Mutating a minibinder against dTDP-4-dehydrorhamnose 3,5-epimerase

The target is dTDP-4-dehydrorhamnose 3,5-epimerase from Pseudomonadota, an enzyme of rhamnose biosynthesis. The site lies mostly on beta strands, with a few neighbouring loops.

Target sequence: MKLRSAHASGWALFSAAVHRDERGWLMEALRIDALRAHAGPVQIVQQNLSHSRRGVLRGLHYQLGAPQGKVVQVLAGRVHDVIVDLRRGSPDLGTSFALELCAADAQMLWVPPGFAHGFLALEDSLLLYGLTQAWDARLDRAIRWDSPGLAIEWPLAGAEPILSERDRRAPTFGEAELFEHGAFDDGPHSTG

Starting 64-residue binder: MTEEEVEEAFARIFELADELNTGKPSEEERREIWEEIDELLQQLAAYYEENGLSSPFMVVHTAS

The predicted pose of the binder on its target:
């Protein structure tokens, strides 16, 4: 697992090594030591595996109270992946970052605690993502995908995204509850 | 579903994903592959929901 790029706000893109032979393939889906070298003393405590059909947009999701870091991988398909810094006091508050993640590139995106995450499935996609805090329905939050002020350019080509009811009704960025000042001031392992 | 069957389901999903990534399935074959993946995901989702009270490490979401 090798670091490919990183941003001062704390997100990072890694690549996985894929080993193939006549019987199949092996991929190191996560090297926790490589992640911790960038992100500090994190642990993955839950993994989610999901299928999203082409045109599905999920997000922007985050969790208050017990903030989640995420390791996002595309096992099959291709997504337009978006993360947004939601930390009050961050110089990057409200900044969105977009990457295309596809299975062929064997990439992993580290999304630090304090970011919202979402994606548009550009084709049917199988995603695996690891969480540093377990999902809790009471703490789970969403921000509307098309929020004014976020300037996210979703590659919809004039089509409407397919949304869950929750994601369609999410508050805008201007209305949403964010991470307050000092929520992530634990020093150099902070990804903020 | 048994723990062994869970392992077999994951192995099958990753095998099908590899076919999508490195094979060159026809449009019909691709559709059949995704149908099988989704069926396996439904079985896994049911397994983890039944065992969710034991704080499962894995959570599965299907397309359907």
């Amino acid at each position: 697992m090798k670091l490919r790029s990183a941003h001062a706000s704390g997100w990072a893109l890694f690549s996985a090594a894929v080993h193939r032979d006549e019987r199949g393939w092996l991929m190191e889906a996560l090297r926790i030591d490589a992640l911790r070298a960038h992100a500090g003393p994190v642990q993955i405590v839950q993994q989610n595996l999901s299928h999203s059909r082409r045109g599905v947009l999920r997000g922007l999701h985050y969790q208050l109270g017990a903030p989640q870091g995420k390791v996002v991988q595309v096992l099959a398909g291709r997504v337009h992946d978006v993360i947004v810094d939601l930390r009050r006091g961050s110089p990057d508050l409200g900044t969105s970052f977009a990457l295309e993640l596809c299975a062929a590139d064997a990439q992993m995106l580290w999304v630090p605690p304090g970011f919202a995450h979402g994606f548009l499935a550009l084709e049917d996609s199988l995603l695996l993502y690891g969480l540093t805090q377990a999902w809790d329905a009471r703490l789970d939050r969403a921000i509307r995908w098309d929020s004014p002020g976020l300037a996210i350019e979703w590659p919809l080509a004039g089509a409407e995204p397919i949304l869950s009811e929750r994601d369609r009704r999410a508050p805008t960025f201007g209305e949403a509850e964010l991470f307050e000042h000092g929520a992530f001031d634990d020093g150099p392992h902070s990804t903020g | 579903m048994t723990e062994e069957e869970v392992e077999e389901a994951f192995a099958r999903i990753f095998e099908l994903a590899d076919e999508l990534n490195t094979g060159k399935p026809s449009e019909e074959e691709r559709r059949e592959i995704w149908e099988e993946i989704d069926e396996l995901l439904q079985q896994l989702a049911a397994y983890y929901e039944e065992n969710g009270l034991s704080s499962p490490f894995m959570v599965v979401h299907t397309a359907s």

All structures and outcomes here are computed rather than measured, so real binding may differ.

At the start, two binder helices lie across the site, while F57, V59 and H61 in the binder's tail make backbone hydrogen bonds along target Q47, L49 and H51. Each mutant is built on, and compared with, the best design so far, called the working design.

With F14Y/D18P/L41I/F57Y, predicted affinity falls. Proline at 18 gives up a salt bridge to target R20 and a hydrogen bond to target W25, and probably strains the first helix. Y14 also loses W25, and I41 loses target L49. The binder shifts, and loop residue 57 leaves target I44 through Q47 for target H61. Any of these could contribute, and the starting sequence stays.

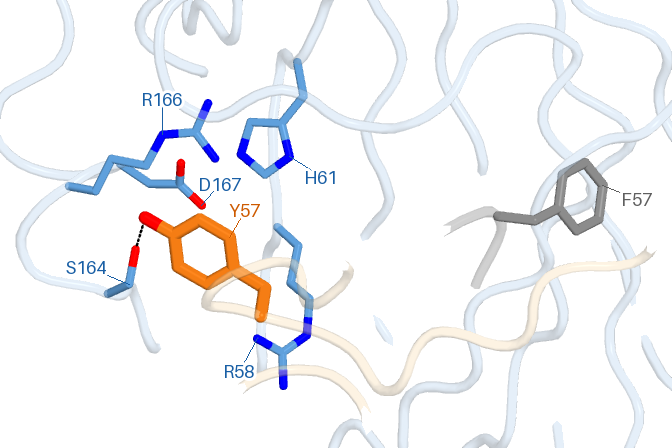
F57Y near target R58, H61 and R166, with the old side chain gray, the new one orange and target residues blue. Here and below, any dashes link polar atoms that lie close in one sampled model; the description keeps to bonds found in a majority of the models.

F57D/M58A is predicted to make the binder bind better. The pose moves, bringing D57 into light contact with target L49, S50, R58 and H61, while residue 58 trades target Q47 for N48. Binder P56 gains target W135, although several original backbone hydrogen bonds go. An acid near target R58 plausibly helps, but neither mutation is tested alone. This becomes the working design.

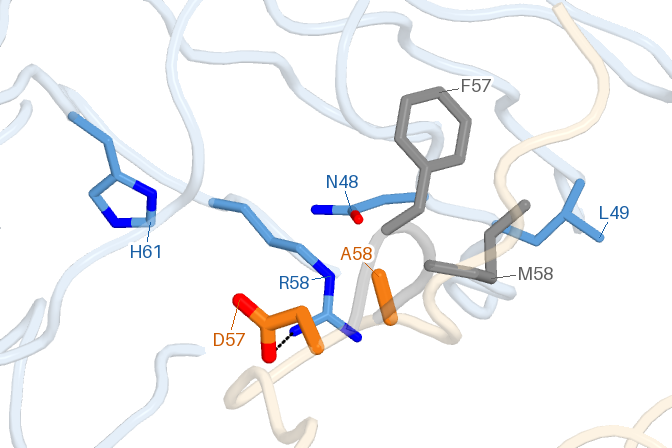
F57D/M58A with target N48, L49, R58 and H61.

F14L/A58L comes out as a possible affinity loss in the model. Binder F14 rests against target W25 and L75, which leucine only grazes. L58 gives up target N48 for a faint contact with Q47. The aromatic ring at 14 may fill its patch better, and neither mutation is kept.

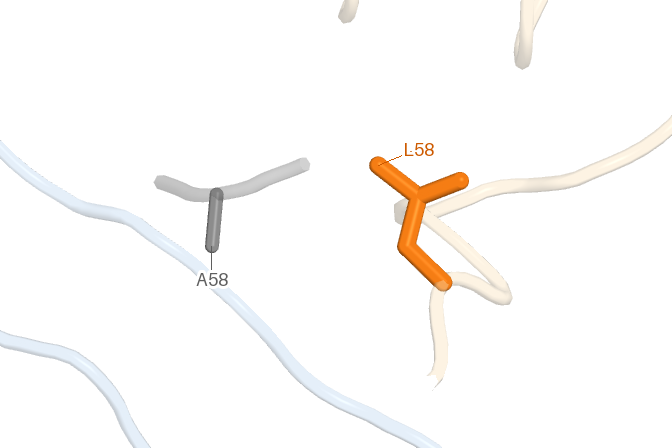
A58L in the binder's loop.

Under I37V/D57K/A58E/V59F, interaction is expected to be disfavoured. The binder shifts, K57 and E58 find no lasting partner, and residue 59 loses its backbone hydrogen bond to target L49. Residue 37 still just brushes target L126. Repulsion between the new lysine and target R58 is one reasonable explanation.

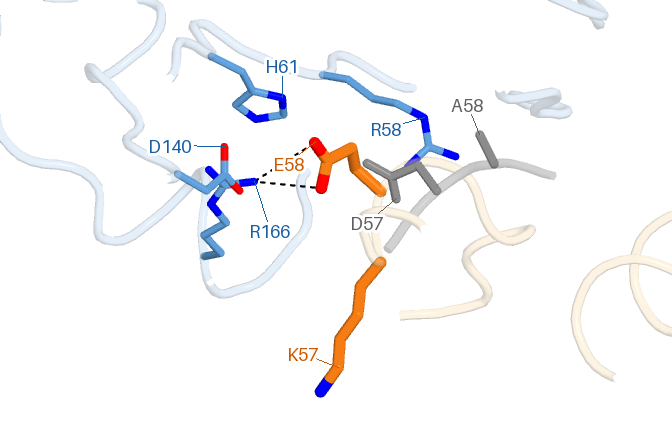
D57K/A58E with target R58, H61, D140 and R166.

With N21H/D38A/S54L/A63M, computed affinity falls sharply. The model cannot place this mutant reliably, so only the old contacts offer clues. Binder N21 hydrogen-bonds to the backbone of target L75, and binder D38 to target H51. Disturbing those bonds seems a likelier cause than changing 54 or 63, which have little or no contact.

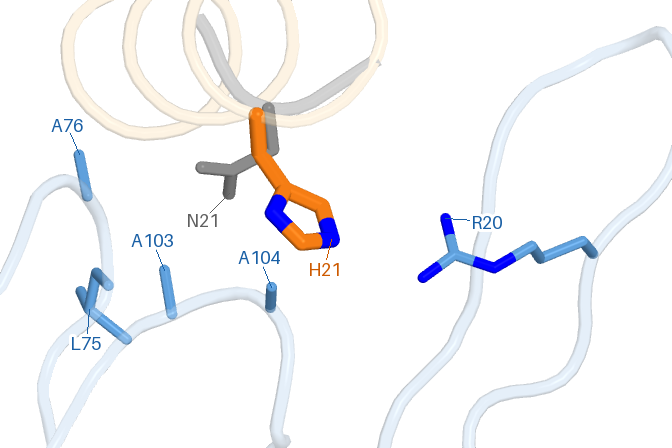
N21H with target R20, L75, A76 and A103.

S54F/S55F/V60A/H61F is predicted to make the binder bind much better. Where the loop serines only skim the surface, F54 lies against target W135, and F55 against target N48 and W135. F61 keeps the backbone hydrogen bond to target Q47 and adds packing with Q47 and L128. A60 loosens its hold on target Q46, while binder A58 gains target S50. The rings probably bury more surface, though the credit belongs to the set. All four mutations enter the working design.

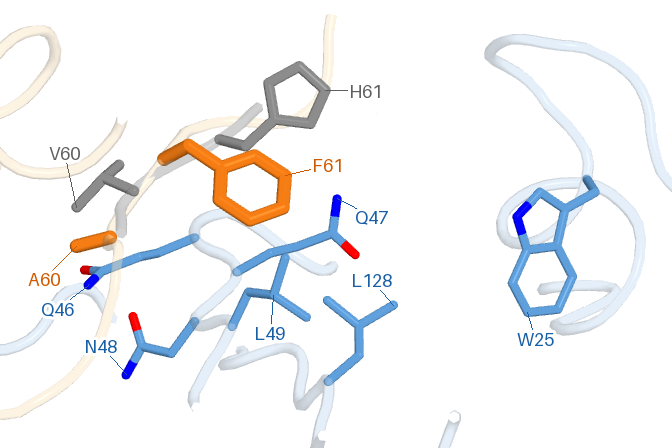
V60A/H61F with target Q46, Q47, N48 and L128.

The prediction flags F55G/F61H as a possible large affinity loss. Glycine has no side chain to offer target N48 and hardly reaches W135, and the histidine at 61 loses steady contact altogether. Binder I13 and A58 also come off target L49 and S50, respectively. This suggests that one or both rings anchor the tail.

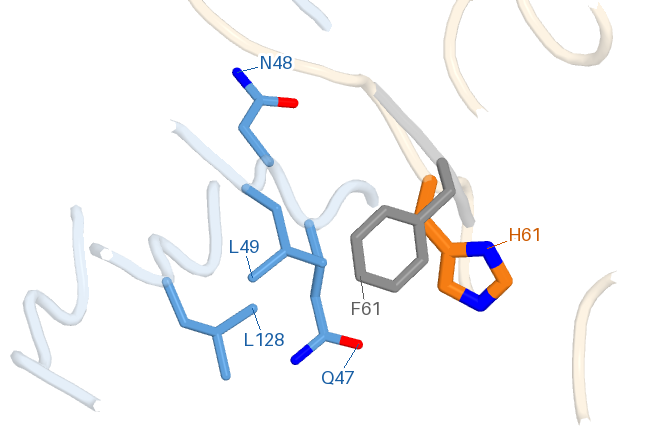
F61H with target Q47, N48, L49 and L128.

Under F55S/F61H, the modelled interaction is strongly disfavoured. Serine still meets target W135 but loses N48, and binder H61 again disengages. The pose shifts and binder F54 leaves W135. Binder D18 gains a hydrogen bond to target W25, apparently too little to compensate.

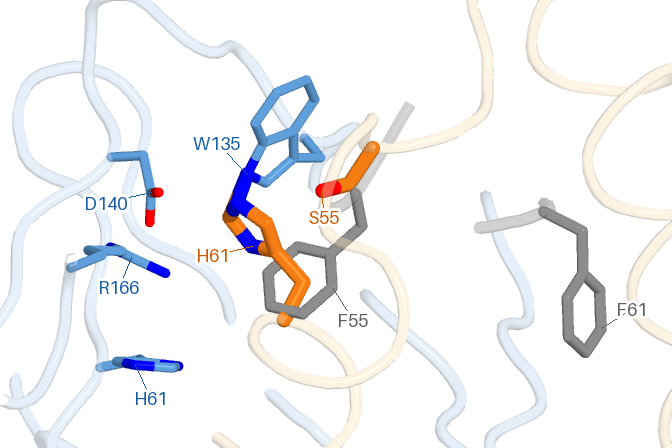
F55S/F61H with target H61, W135, D140 and R166.

With D18Q/F55S/A60V/F61H, predicted affinity drops steeply. Q18 hydrogen-bonds to target W25, V60 regains target Q46, and binder H61 retains the backbone bond to target Q47. Missing are the contacts that the two rings made with target N48, Q47 and L128, and most of residue 55's contact with W135. Backbone pairing alone seems insufficient.

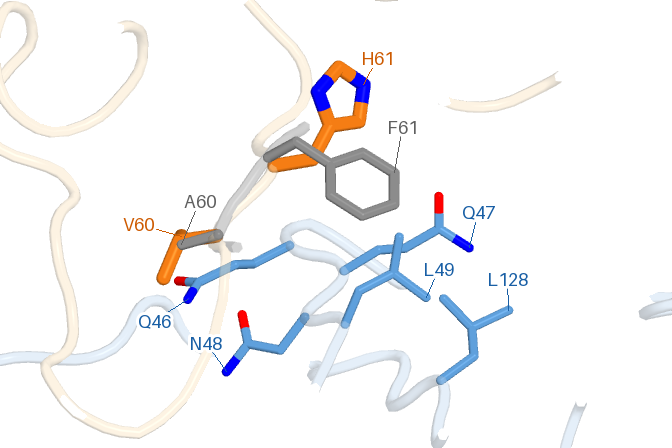
A60V/F61H with target Q46, Q47 and L128.

D18Q/F61M is expected to make the binder bind much worse, even with F55 in place. Methionine holds on to target Q47 but not L128, and binder F54 loses target W135. New contacts from Q18 to target W25 and binder A63 to target V45 do not rescue it. A flexible chain may be a poor substitute for the ring at 61, though D18Q could share the blame.

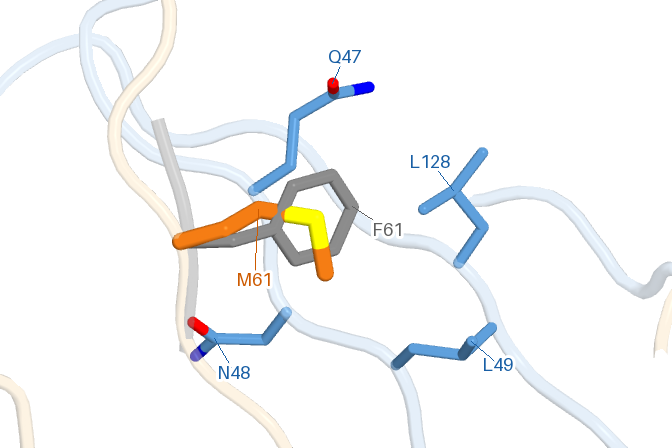
F61M with target Q47, N48, L49 and L128.

For A11V/T62G, the model points to a possible affinity loss. Residue 11 has no stable contact either way, and residue 62 swaps a glancing contact with target V45 for one with Q46. The contacts do not explain the result, although glycine might loosen the binder's short strand.

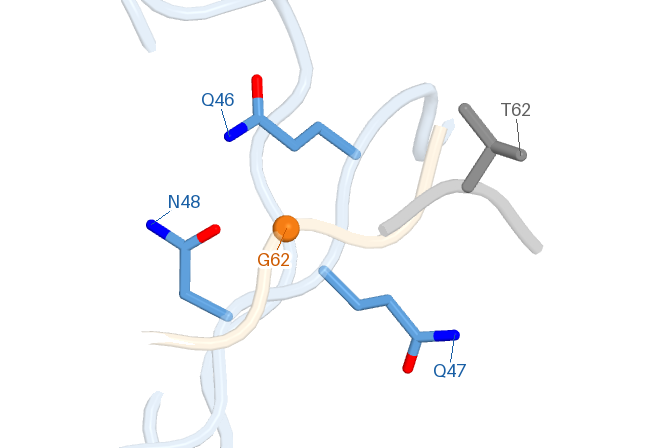
T62G with target Q46, Q47 and N48.

Under A17I/W34F/D57W/F61S, interaction is predicted to be heavily disfavoured, and no dependable complex emerges. In the working design, W34 spans target H51, A76 and D124 through L126, D57 now forms a salt bridge with target R58, and F61 covers target L128. This mutant alters all three and adds bulk at 17, near target L75, so the causes cannot be separated.

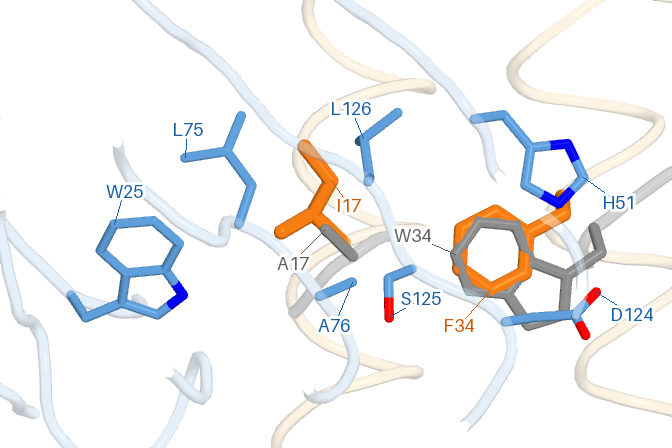
A17I/W34F with target H51, L75, A76, D124 and L126.

With F14V/D57Q, computed affinity falls a long way, and the binder's placement is again uncertain. Valine is probably too short to replace F14 against target W25, L26 and L75. Glutamine is polar but neutral, so it cannot preserve the salt bridge to target R58. Either loss could matter.

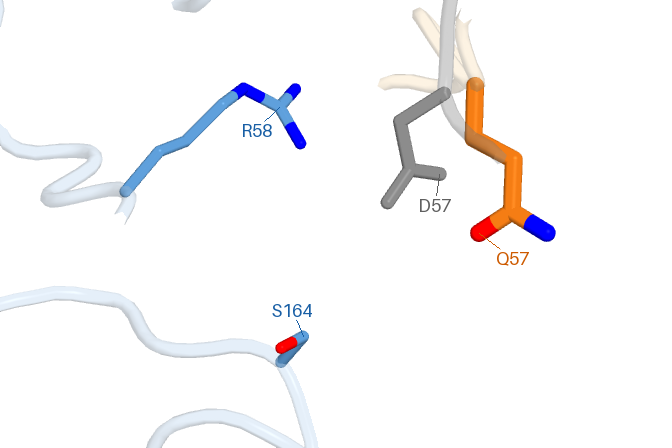
D57Q with target R58 and S164.

A45K/T62P is predicted to make the binder bind better. Residue 45, in the second helix, has no lasting contact before or after. P62 keeps a light touch on target V45 and adds one on Q47, while neighbouring binder A63 settles against V45. Proline may steady the end of the strand, though an indirect effect of the lysine is possible. Both mutations join the working design.

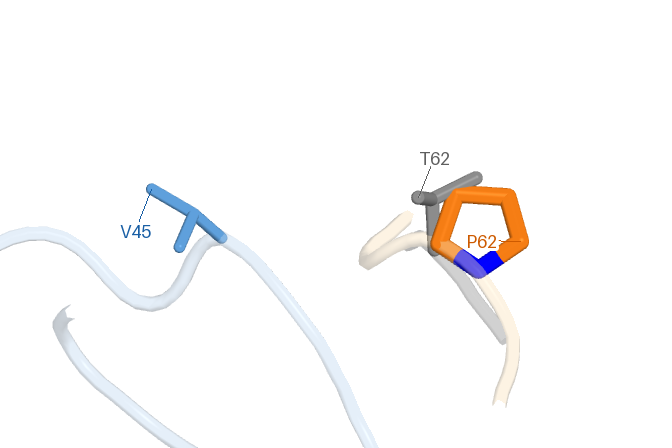
T62P with target V45.

F10W/I37V registers as a possible affinity loss in the prediction. Tryptophan sits on target L49 as phenylalanine does, and residue 37 remains at the fringe of target L126. Binder D38 gains a salt bridge to target R53, but binder I13 loses L49 and binder D57 loses packing with target R58. The larger ring may disturb the fit nearby, and the pair is not kept.

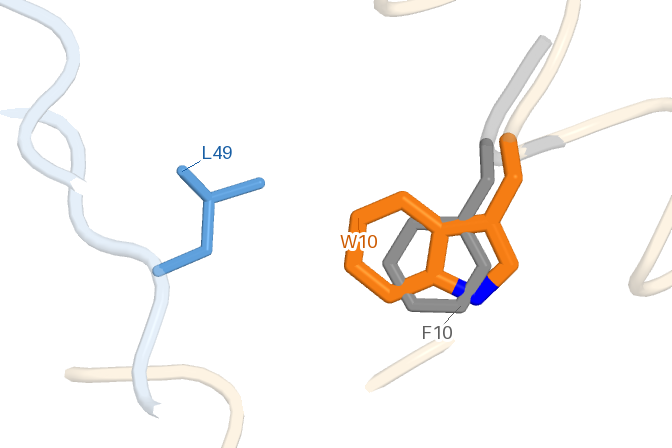
F10W with target L49.

Under A17K/F55M/D57Y/A63P, interaction is expected to be strongly disfavoured. There is no trustworthy pose to inspect. The mutations remove the ring against target N48 and W135 and the charge paired with target R58. They also put a lysine near hydrophobic target L75 and L126, and replace the alanine against target I44 and V45. Each is a plausible cost.

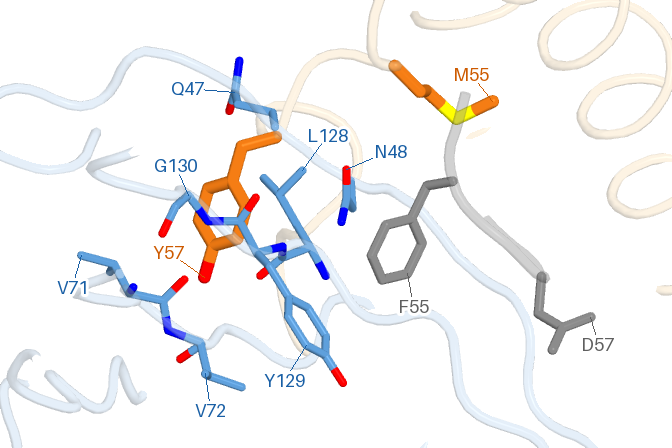
F55M/D57Y overlaid on the working design's pose, with target Q47, N48, V71 and L128.

The best design overall carries A45K/S54F/S55F/F57D/M58A/V60A/H61F/T62P. Its interface is modelled with confidence, and it is predicted to bind far better than the start.

Final sequence: MTEEEVEEAFARIFELADELNTGKPSEEERREIWEEIDELLQQLKAYYEENGLFFPDAVAFPAS

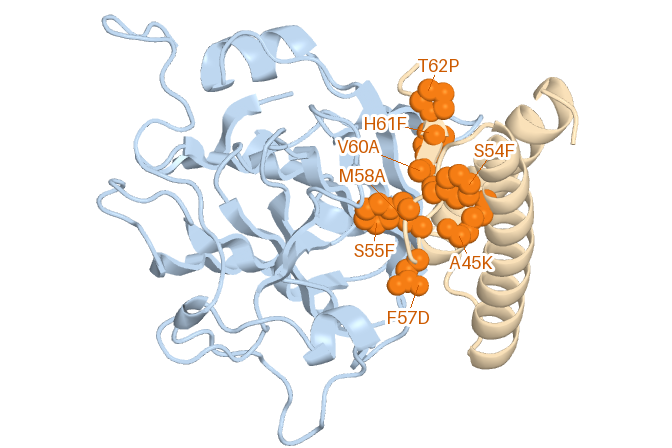
The final complex, with the target pale blue, the binder pale orange and side chains that differ from the start as orange spheres.

Against this target, the predictions favour a binder tail that combines backbone pairing with aromatic packing. Binder residues 59 and 61 hydrogen-bond to target L49 and Q47, with phenylalanine at 61 reaching target L128 and phenylalanine at 55 meeting target N48 and W135. They also favour aspartate at 57 beside target R58, a small residue at 58, and P62 together with K45. On the binder's helices, they favour keeping F10 on target L49, F14 on target L75 and W34 between target H51 and L126, along with the hydrogen bonds from D18, N21 and D38.

The changes to avoid, on these predictions, are removing the rings at 14, 55 or 61, neutralising or reversing the charge at 57, and putting proline in the first helix. Every mutant combines several changes, so these preferences for individual positions remain inferences.